# Reshaping a minibinder for the molybdopterin synthase sulfur carrier subunit

Our target was the molybdopterin synthase sulfur carrier subunit from Dictyostelia.

Target sequence: MSTTDTTTDKPNTIEIKCLLFAKVKEMILGEHSKDDSVIVNLPANKCTTHQLISELKLKYPNISNLLDVCMVAVNLEYIDRSNDLEIKKRDEVAIIPPVSGG

Starting minibinder: PSLKEIAEKIMEVLQAMMNSDDDDKEDAKAELKRLLREFIRKADPSDELAVELIQQILMFLKGGPPSPDDIKRIMDIIEELMKEAQ

Folding the sequences together gives this model.
Amino acid sequence: MSTTDTTTDKPNTIEIKCLLFAKVKEMILGEHSKDDSVIVNLPANKCTTHQLISELKLKYPNISNLLDVCMVAVNLEYIDRSNDLEIKKRDEVAIIPPVSGG
Amino acid sequence: PSLKEIAEKIMEVLQAMMNSDDDDKEDAKAELKRLLREFIRKADPSDELAVELIQQILMFLKGGPPSPDDIKRIMDIIEELMKEAQ
Repeated sequence: MSTTDTTTDKPNTIEIKCLLFAKVKEMILGEHSKDDSVIVNLPANKCTTHQLISELKLKYPNISNLLDVCMVAVNLEYIDRSNDLEIKKRDEVAIIPPVSGG
Repeated sequence: PSLKEIAEKIMEVLQAMMNSDDDDKEDAKAELKRLLREFIRKADPSDELAVELIQQILMFLKGGPPSPDDIKRIMDIIEELMKEAQ
């Protein structure tokens, strides 16, 4: 069948700023880092919440289970993790782990 | 503004919400979201009380009609935070 590719004007990736908290921040940035966020590059045609989590799990496999129990908020709106929602370039995504003791 | 001042403003908005009509609560939620953004910029992201406050406010903003129990829970966290800041 057809194998034709189509080139577009749109950027190939979108940079998404992820705000990190508590154990997630410590495991990704280190305890002594002054930063509180990372930039994740997502495919422009698949810039979604599930893709973002998948990229984080690939980069940081040791915290994959922790990422599964984090609250995720897009522009300070807590989302249902079962939904795969579009993220736009200027959106901020917060990854917030549970913080109760133990 | 200091983290304490932002927390005090959040407390004031929550108290006002307990006494307001449904229409006024949407304006209050918008103001609360603005204050939360300022709080996140100033808070230590490793401070577990601050992170708990952020989580509770995010859940509150997403939920349906605010309950008095939810508001009181957030206000208790704010009071504990302000005691630690002294």

All the structures and outcomes here were predicted rather than measured, so experiments might tell a different story.

## 1. Positions 37 and 48

We begin with tryptophan in place of the binder's Arg37 and leucine in place of Glu48. The modelled interaction got weaker. From helix 2, the large indole reached beyond the target's Leu76 to Ala73, Glu92 and Ala94. But on helix 3, position 48 left the target's Val99, and Gln55 lost its hydrogen bond to the target's Pro97 backbone. Perhaps making room for the ring disturbed the fit. The starting design remained the parent.

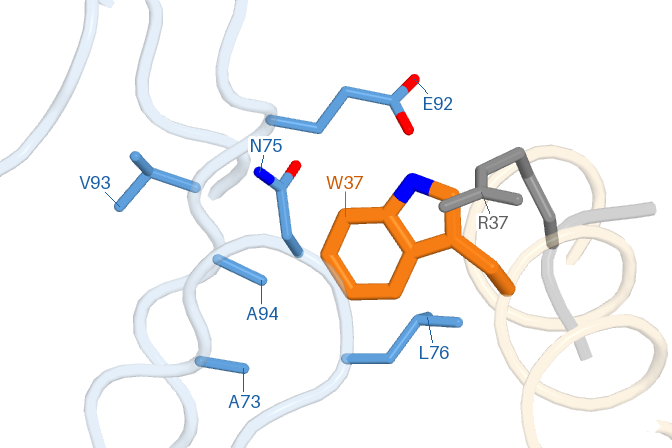
Tryptophan (orange) in place of Arg37 (gray), with target residues including Leu76 and Glu92 in blue. The close-ups each come from a single predicted structure, whose polar contacts are dashed; the text goes by what most predictions agree on, which may be fewer bonds.

## 2. Positions 28 and 48

Next came phenylalanine in place of Ala28, again with leucine in place of Glu48. Computed binding went up, and this candidate became the parent. Position 28, in helix 2, had no lasting target contact either way. Leu48 rested against the target's Val99, as glutamate had, and plausibly suited that nonpolar neighbor better. We cannot divide the credit, but the result cast suspicion on the earlier tryptophan.

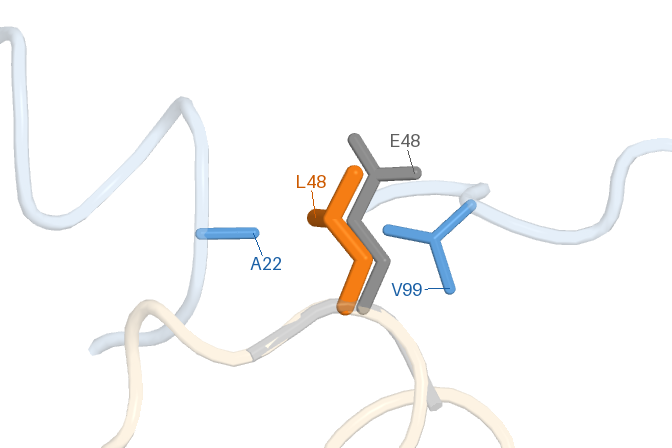
Leucine in place of Glu48, near the target's Ala22 and Val99.

## 3. Positions 21 and 72

Lysine in place of Asp21, with glutamate in place of Lys72, was predicted to be tolerated. These charge reversals, in a loop and helix 4 respectively, involved residues that never settled against the target, which probably explains the lack of effect. The parent stayed.

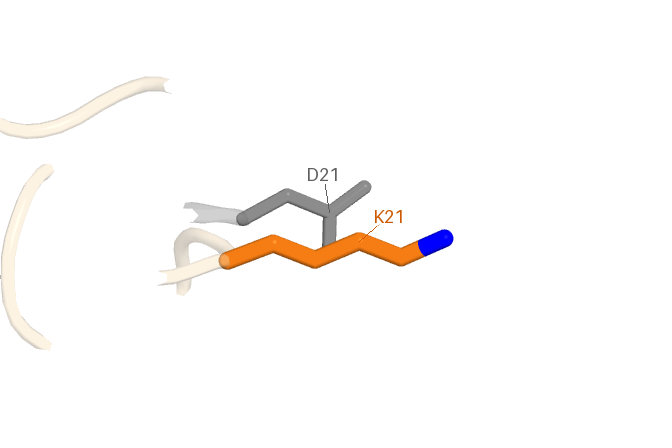
Lysine in place of Asp21, with no target residue near enough to show.

## 4. Positions 33 and 62

With arginine in place of Lys33 and methionine in place of Lys62, computed binding fell sharply. Lys33, in helix 2, had lain against the target's Leu76 and formed a salt bridge with Glu77; arginine only grazed them. Met62, in helix 3, still met the target's Tyr78. The lost bridge was a likely cause, and a reminder that equal charge need not mean equal geometry. Neither replacement was kept.

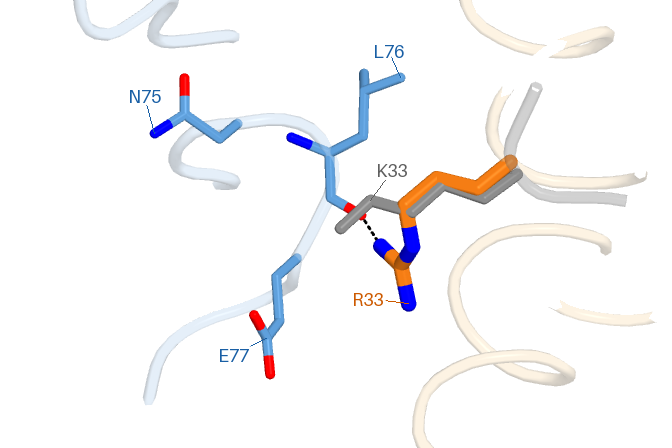
Arginine in place of Lys33, beside the target's Asn75, Leu76 and Glu77.

## 5. Positions 52 and 58

Arginine in place of Glu52 and valine in place of Leu58, both in helix 3, were expected to hurt badly. Leucine had spanned the target's Met71, Ala73 and Leu76, whereas the shorter valine met Met71 and Tyr78. Arg52 reached the target's Gly101, and the binder's Lys33 lost its salt bridge. The binder seemed to have shifted on the surface, and the parent stood.

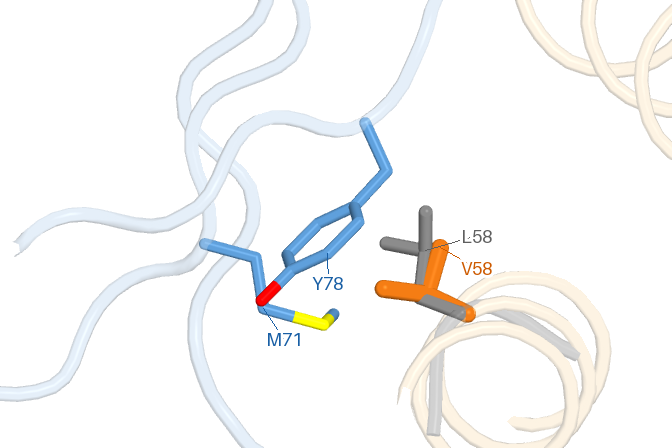
Valine in place of Leu58, near the target's Met71 and Tyr78, with the old binder overlaid on the new pose.

## 6. Positions 40 and 51

What about tyrosine in place of Ile40, with alanine in place of Val51? The modelled interaction became much weaker. Tyr40, in helix 2, pressed on the target's Leu19 and Leu76 and hydrogen-bonded to Glu92. On helix 3, however, Ala51 kept the target's Phe21 but lost Val99, and the binder's Leu58 lost the target's Ala73. The new contacts may have been a poor trade for that nonpolar packing. The pair was dropped.

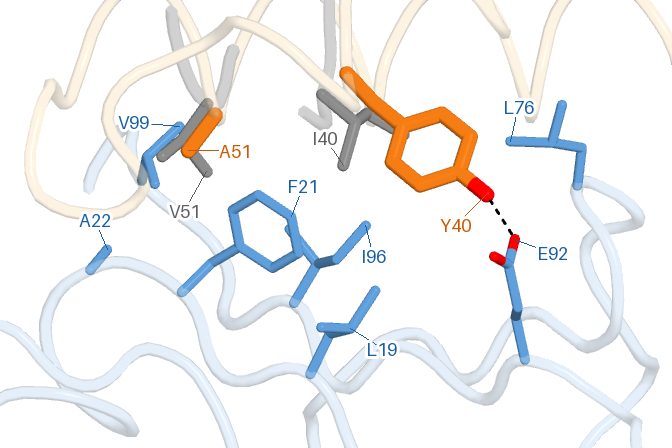
Tyrosine in place of Ile40 and alanine in place of Val51, with the target's Leu19, Phe21, Leu76, Glu92 and Val99.

## 7. Positions 41 and 65

Lysine in place of Arg41 and arginine in place of Pro65 left computed binding about level. Arg41, in helix 2, had only brushed the target's Glu92, and neither Lys41 nor loop position 65 held a stable contact. Little seemed to be at stake, and the parent was retained.

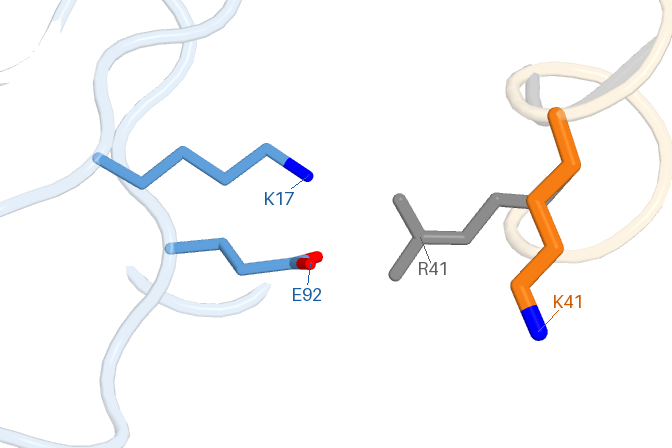
Lysine in place of Arg41, with the target's Lys17 and Glu92.

## 8. Positions 55 and 59

Back on helix 3, asparagine in place of Gln55 and tyrosine in place of Met59 were predicted to be severely damaging. Gln55 had touched the target's Met71 and Ile96 and hydrogen-bonded to the Pro97 backbone; the shorter asparagine bonded to Tyr78 instead. Tyr59 kept the target's Tyr78 but lost Met71, as did the binder's Leu58. Withdrawal from that target methionine could explain the drop. The candidate was set aside.

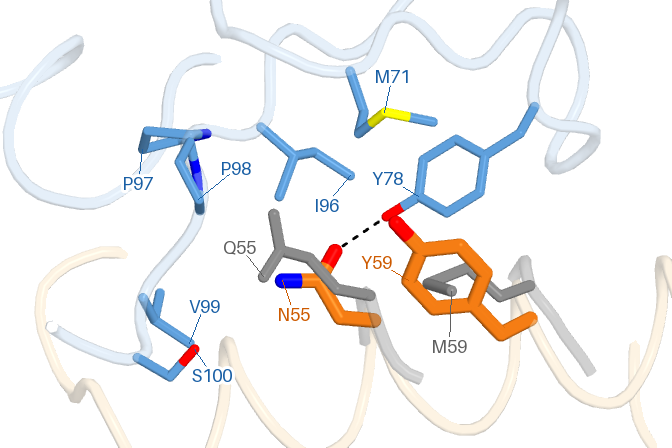
Asparagine in place of Gln55 and tyrosine in place of Met59, with the target's Met71, Tyr78, Ile96 and Pro97.

## 9. Positions 3 and 43

Methionine in place of both Leu3 and Ala43 was predicted to be advantageous. Position 3, in helix 1, stayed out of the interface. In the loop after helix 2, Met43 reached the target's Phe21, which alanine had not, and a flexible thioether suits an aromatic ring. The binder's Leu36 and Ile54 also gained the target's Leu76 and Ile96, respectively. Met43 was the likelier contributor, though never tested alone. Both methionines passed into the new parent.

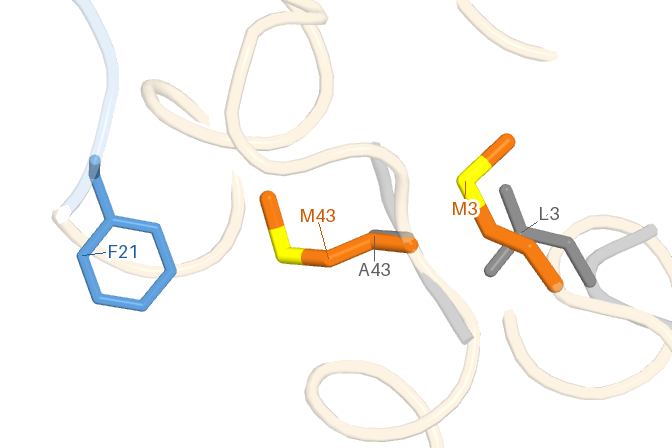
Methionine in place of Ala43 and of Leu3, with the target's Phe21.

## 10. Positions 33 and 43

Then came threonine in place of Lys33 and glutamine in place of Met43. Computed binding went down steeply. Short, uncharged threonine kept the target's Leu76 but lost the salt bridge to Glu77, while polar glutamine scarcely met the target's Phe21. Either loss could have mattered, and the parent kept its lysine and methionine.

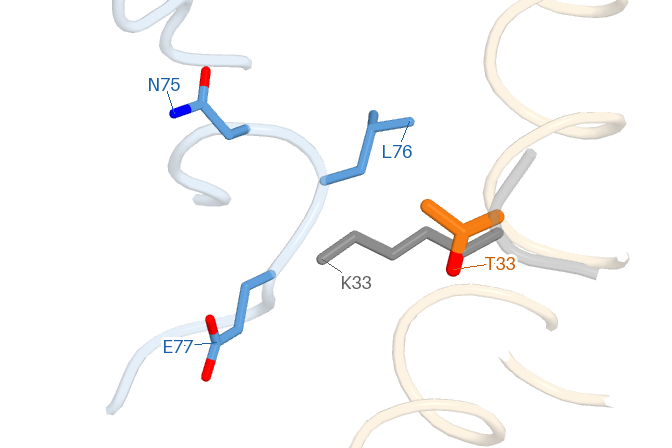
Threonine in place of Lys33, beside the target's Asn75, Leu76 and Glu77.

## 11. Positions 37 and 59

Serine in place of Arg37, with leucine in place of Met59, made little difference to the modelled interaction. Serine nearly let go of the target's Leu76, suggesting that arginine's contact there was dispensable. Leucine, nonpolar and close to methionine in size, preserved the contacts with the target's Met71 and Tyr78. Neither was carried forward.

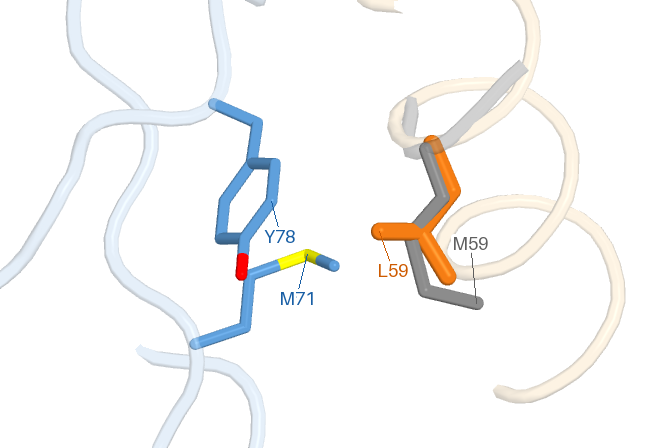
Leucine in place of Met59, beside the target's Met71 and Tyr78.

## 12. Positions 45 and 62

Lysine in place of Pro45 and arginine in place of Lys62 were expected neither to help nor to hurt. Loop position 45 kept its backbone hydrogen bond to the target's Ala22 and its contact with Phe21, and added a salt bridge to Asp36. Arg62 stayed on the target's Tyr78. Packing lost at the binder's Leu36 and Ile40 may have offset the new bridge. The parent remained.

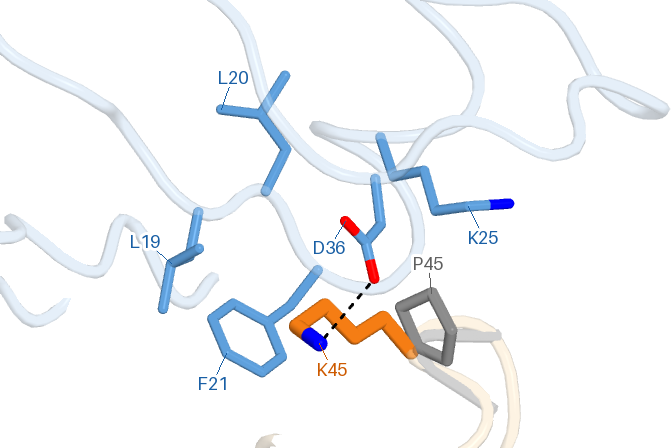
Lysine in place of Pro45, near the target's Phe21, Lys25 and Asp36.

## 13. Positions 45 and 58

With valine in place of Pro45 and alanine in place of Leu58, the modelled interaction got far weaker. This candidate could not be placed reliably on the target, so no new contacts explain the result. Losing most of leucine's nonpolar surface was a plausible cause, though valine may have contributed. Both were discarded.

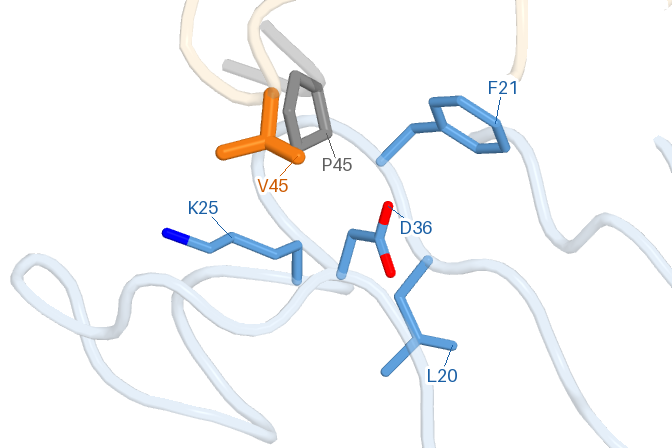
Valine in place of Pro45, overlaid on the parent's pose near the target's Phe21, Lys25 and Asp36.

## 14. Positions 58 and 62

Serine in place of Leu58 and leucine in place of Lys62 sent computed binding far down. Ser58 lost the target's Ala73 and Leu76, meeting Met71 and Tyr78, while Leu62 made only glancing contacts. The binder's Lys33 and Leu36 also left the target's Leu76. A small polar residue probably could not anchor this greasy patch. The parent was unchanged.

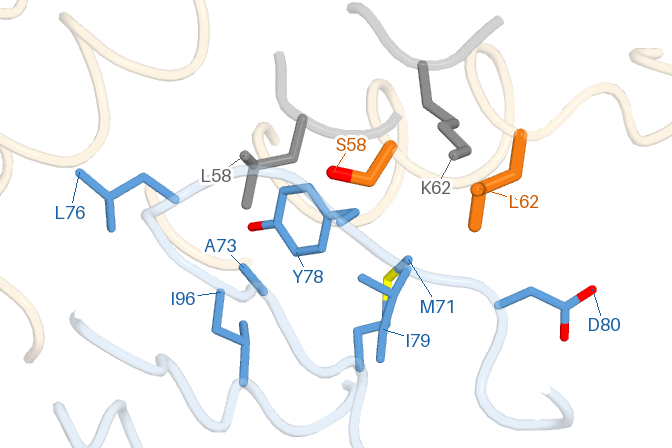
Serine in place of Leu58 and leucine in place of Lys62, with the target's Met71, Ala73, Leu76 and Tyr78.

## 15. Positions 33 and 59

Arginine in place of Lys33 returned, now with aspartate in place of Met59, and the pair was expected to hurt. Arginine hydrogen-bonded to the target's Leu76 backbone but again made no bridge to Glu77. Aspartate lost the target's Met71 and hardly reached Tyr78, as we might expect of a short, charged group facing a nonpolar surface. This candidate went no further.

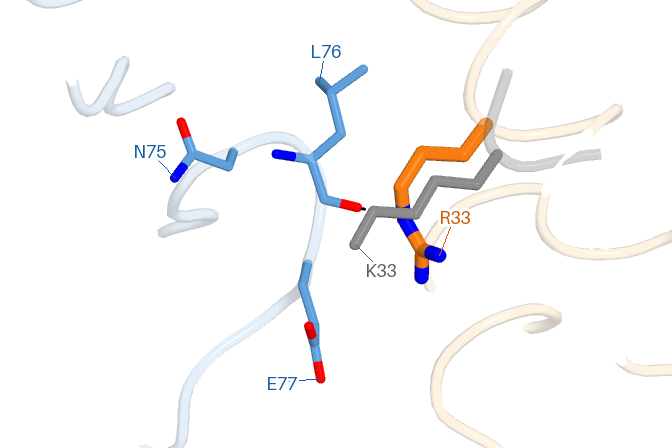
Arginine in place of Lys33, with the target's Asn75, Leu76 and Glu77.

## 16. Positions 36 and 58

Methionine in place of Leu36, with valine in place of Leu58, weakened the modelled interaction. Met36, in helix 2, sat more loosely on the target's Leu76. Valine this time kept the target's Ala73 and Leu76 and gained contacts, including a backbone hydrogen bond with Tyr78, but lost Met71. In both of its appearances, valine seemed too short to span leucine's whole patch. The parent held.

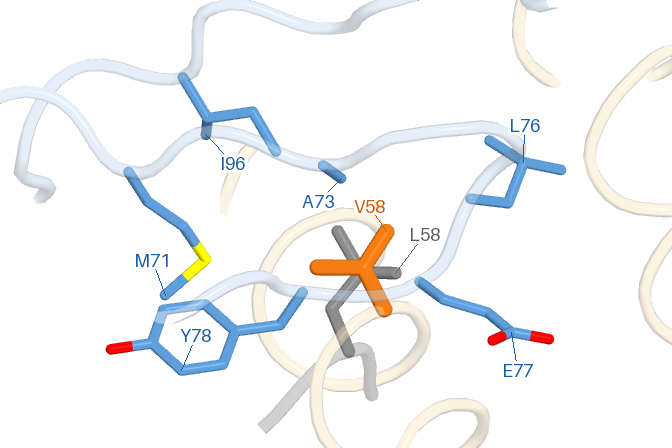
Valine in place of Leu58, among the target's Met71, Ala73, Leu76 and Tyr78.

## 17. Positions 37 and 52

Tyrosine in place of Arg37 and leucine in place of Glu52 were predicted to be highly damaging. Yet tyrosine kept the target's Leu76 and added a hydrogen bond to Glu92, and leucine still lay against the target's Val99. The contacts did not explain the loss. Neither replacement was adopted.

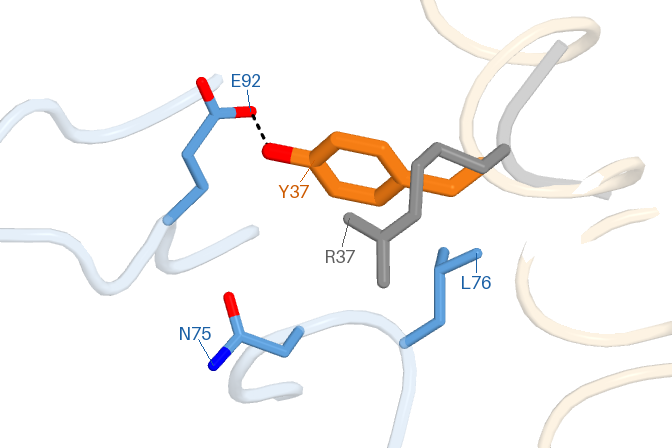
Tyrosine in place of Arg37, near the target's Asn75, Leu76 and Glu92.

## 18. Positions 37 and 52 again

With lysine in place of Arg37 and methionine in place of Glu52, computed binding dropped heavily. Both positions kept their target partners, Leu76 and Val99, although the binder's Pro45 and Ile54 lost the target's Asp36 and Ile96, respectively. Every candidate lacking Glu52 had fared much worse, so its charge may matter, but it was never replaced alone. The parent stayed.

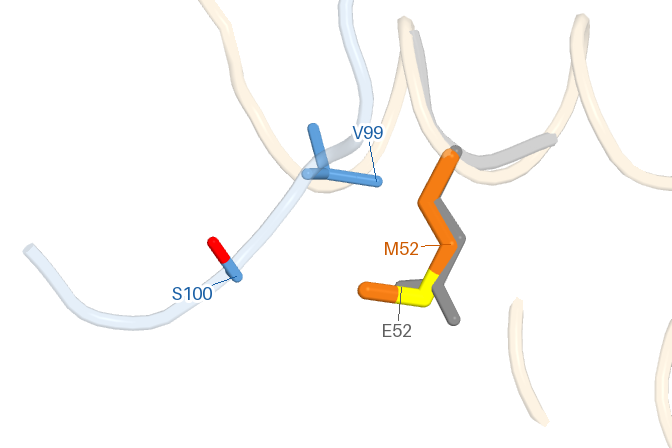
Methionine in place of Glu52, beside the target's Val99 and Ser100.

## What this target wants from a binder

The best design overall was candidate 9, predicted to bind better than the start. It carried methionine in place of Leu3 and Ala43, phenylalanine in place of Ala28, and leucine in place of Glu48, and its interface was modelled with confidence.

Final sequence: PSMKEIAEKIMEVLQAMMNSDDDDKEDFKAELKRLLREFIRKMDPSDLLAVELIQQILMFLKGGPPSPDDIKRIMDIIEELMKEAQ

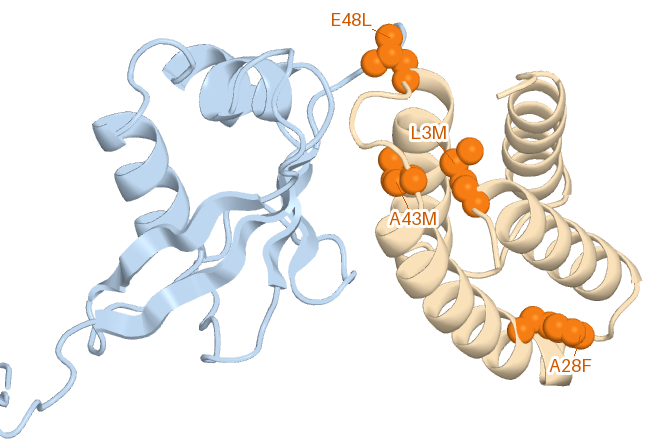
The final complex, with the target pale blue, the binder pale orange and the side chains changed from the start as orange spheres.

So what should we take home? Replacements came in pairs, so lessons about single positions are inferences. The predictions favor well-fitted nonpolar side chains over two areas of the target. Around its Phe21, the binder gathered Ile40, Met43, Pro45, Val51 and Ile54, with position 45 supplying a backbone hydrogen bond that lysine also preserved. Across the target's Met71, Ala73 and Leu76, they favor leucine at binder position 58, supported by methionine or leucine at 59 and leucine at 36.

Among the binder's polar residues, the predictions favor lysine at 33 to pair with the target's Glu77, glutamine's reach at 55, lysine or arginine at 62 against the target's Tyr78 and, for less clear reasons, glutamate at 52. They argue against shrinking 51, 55 or 58, putting aspartate or tyrosine at 59, and adding aromatic bulk at 37 or 40. New contacts often accompanied weaker computed binding, and the favored candidates left the existing fit intact.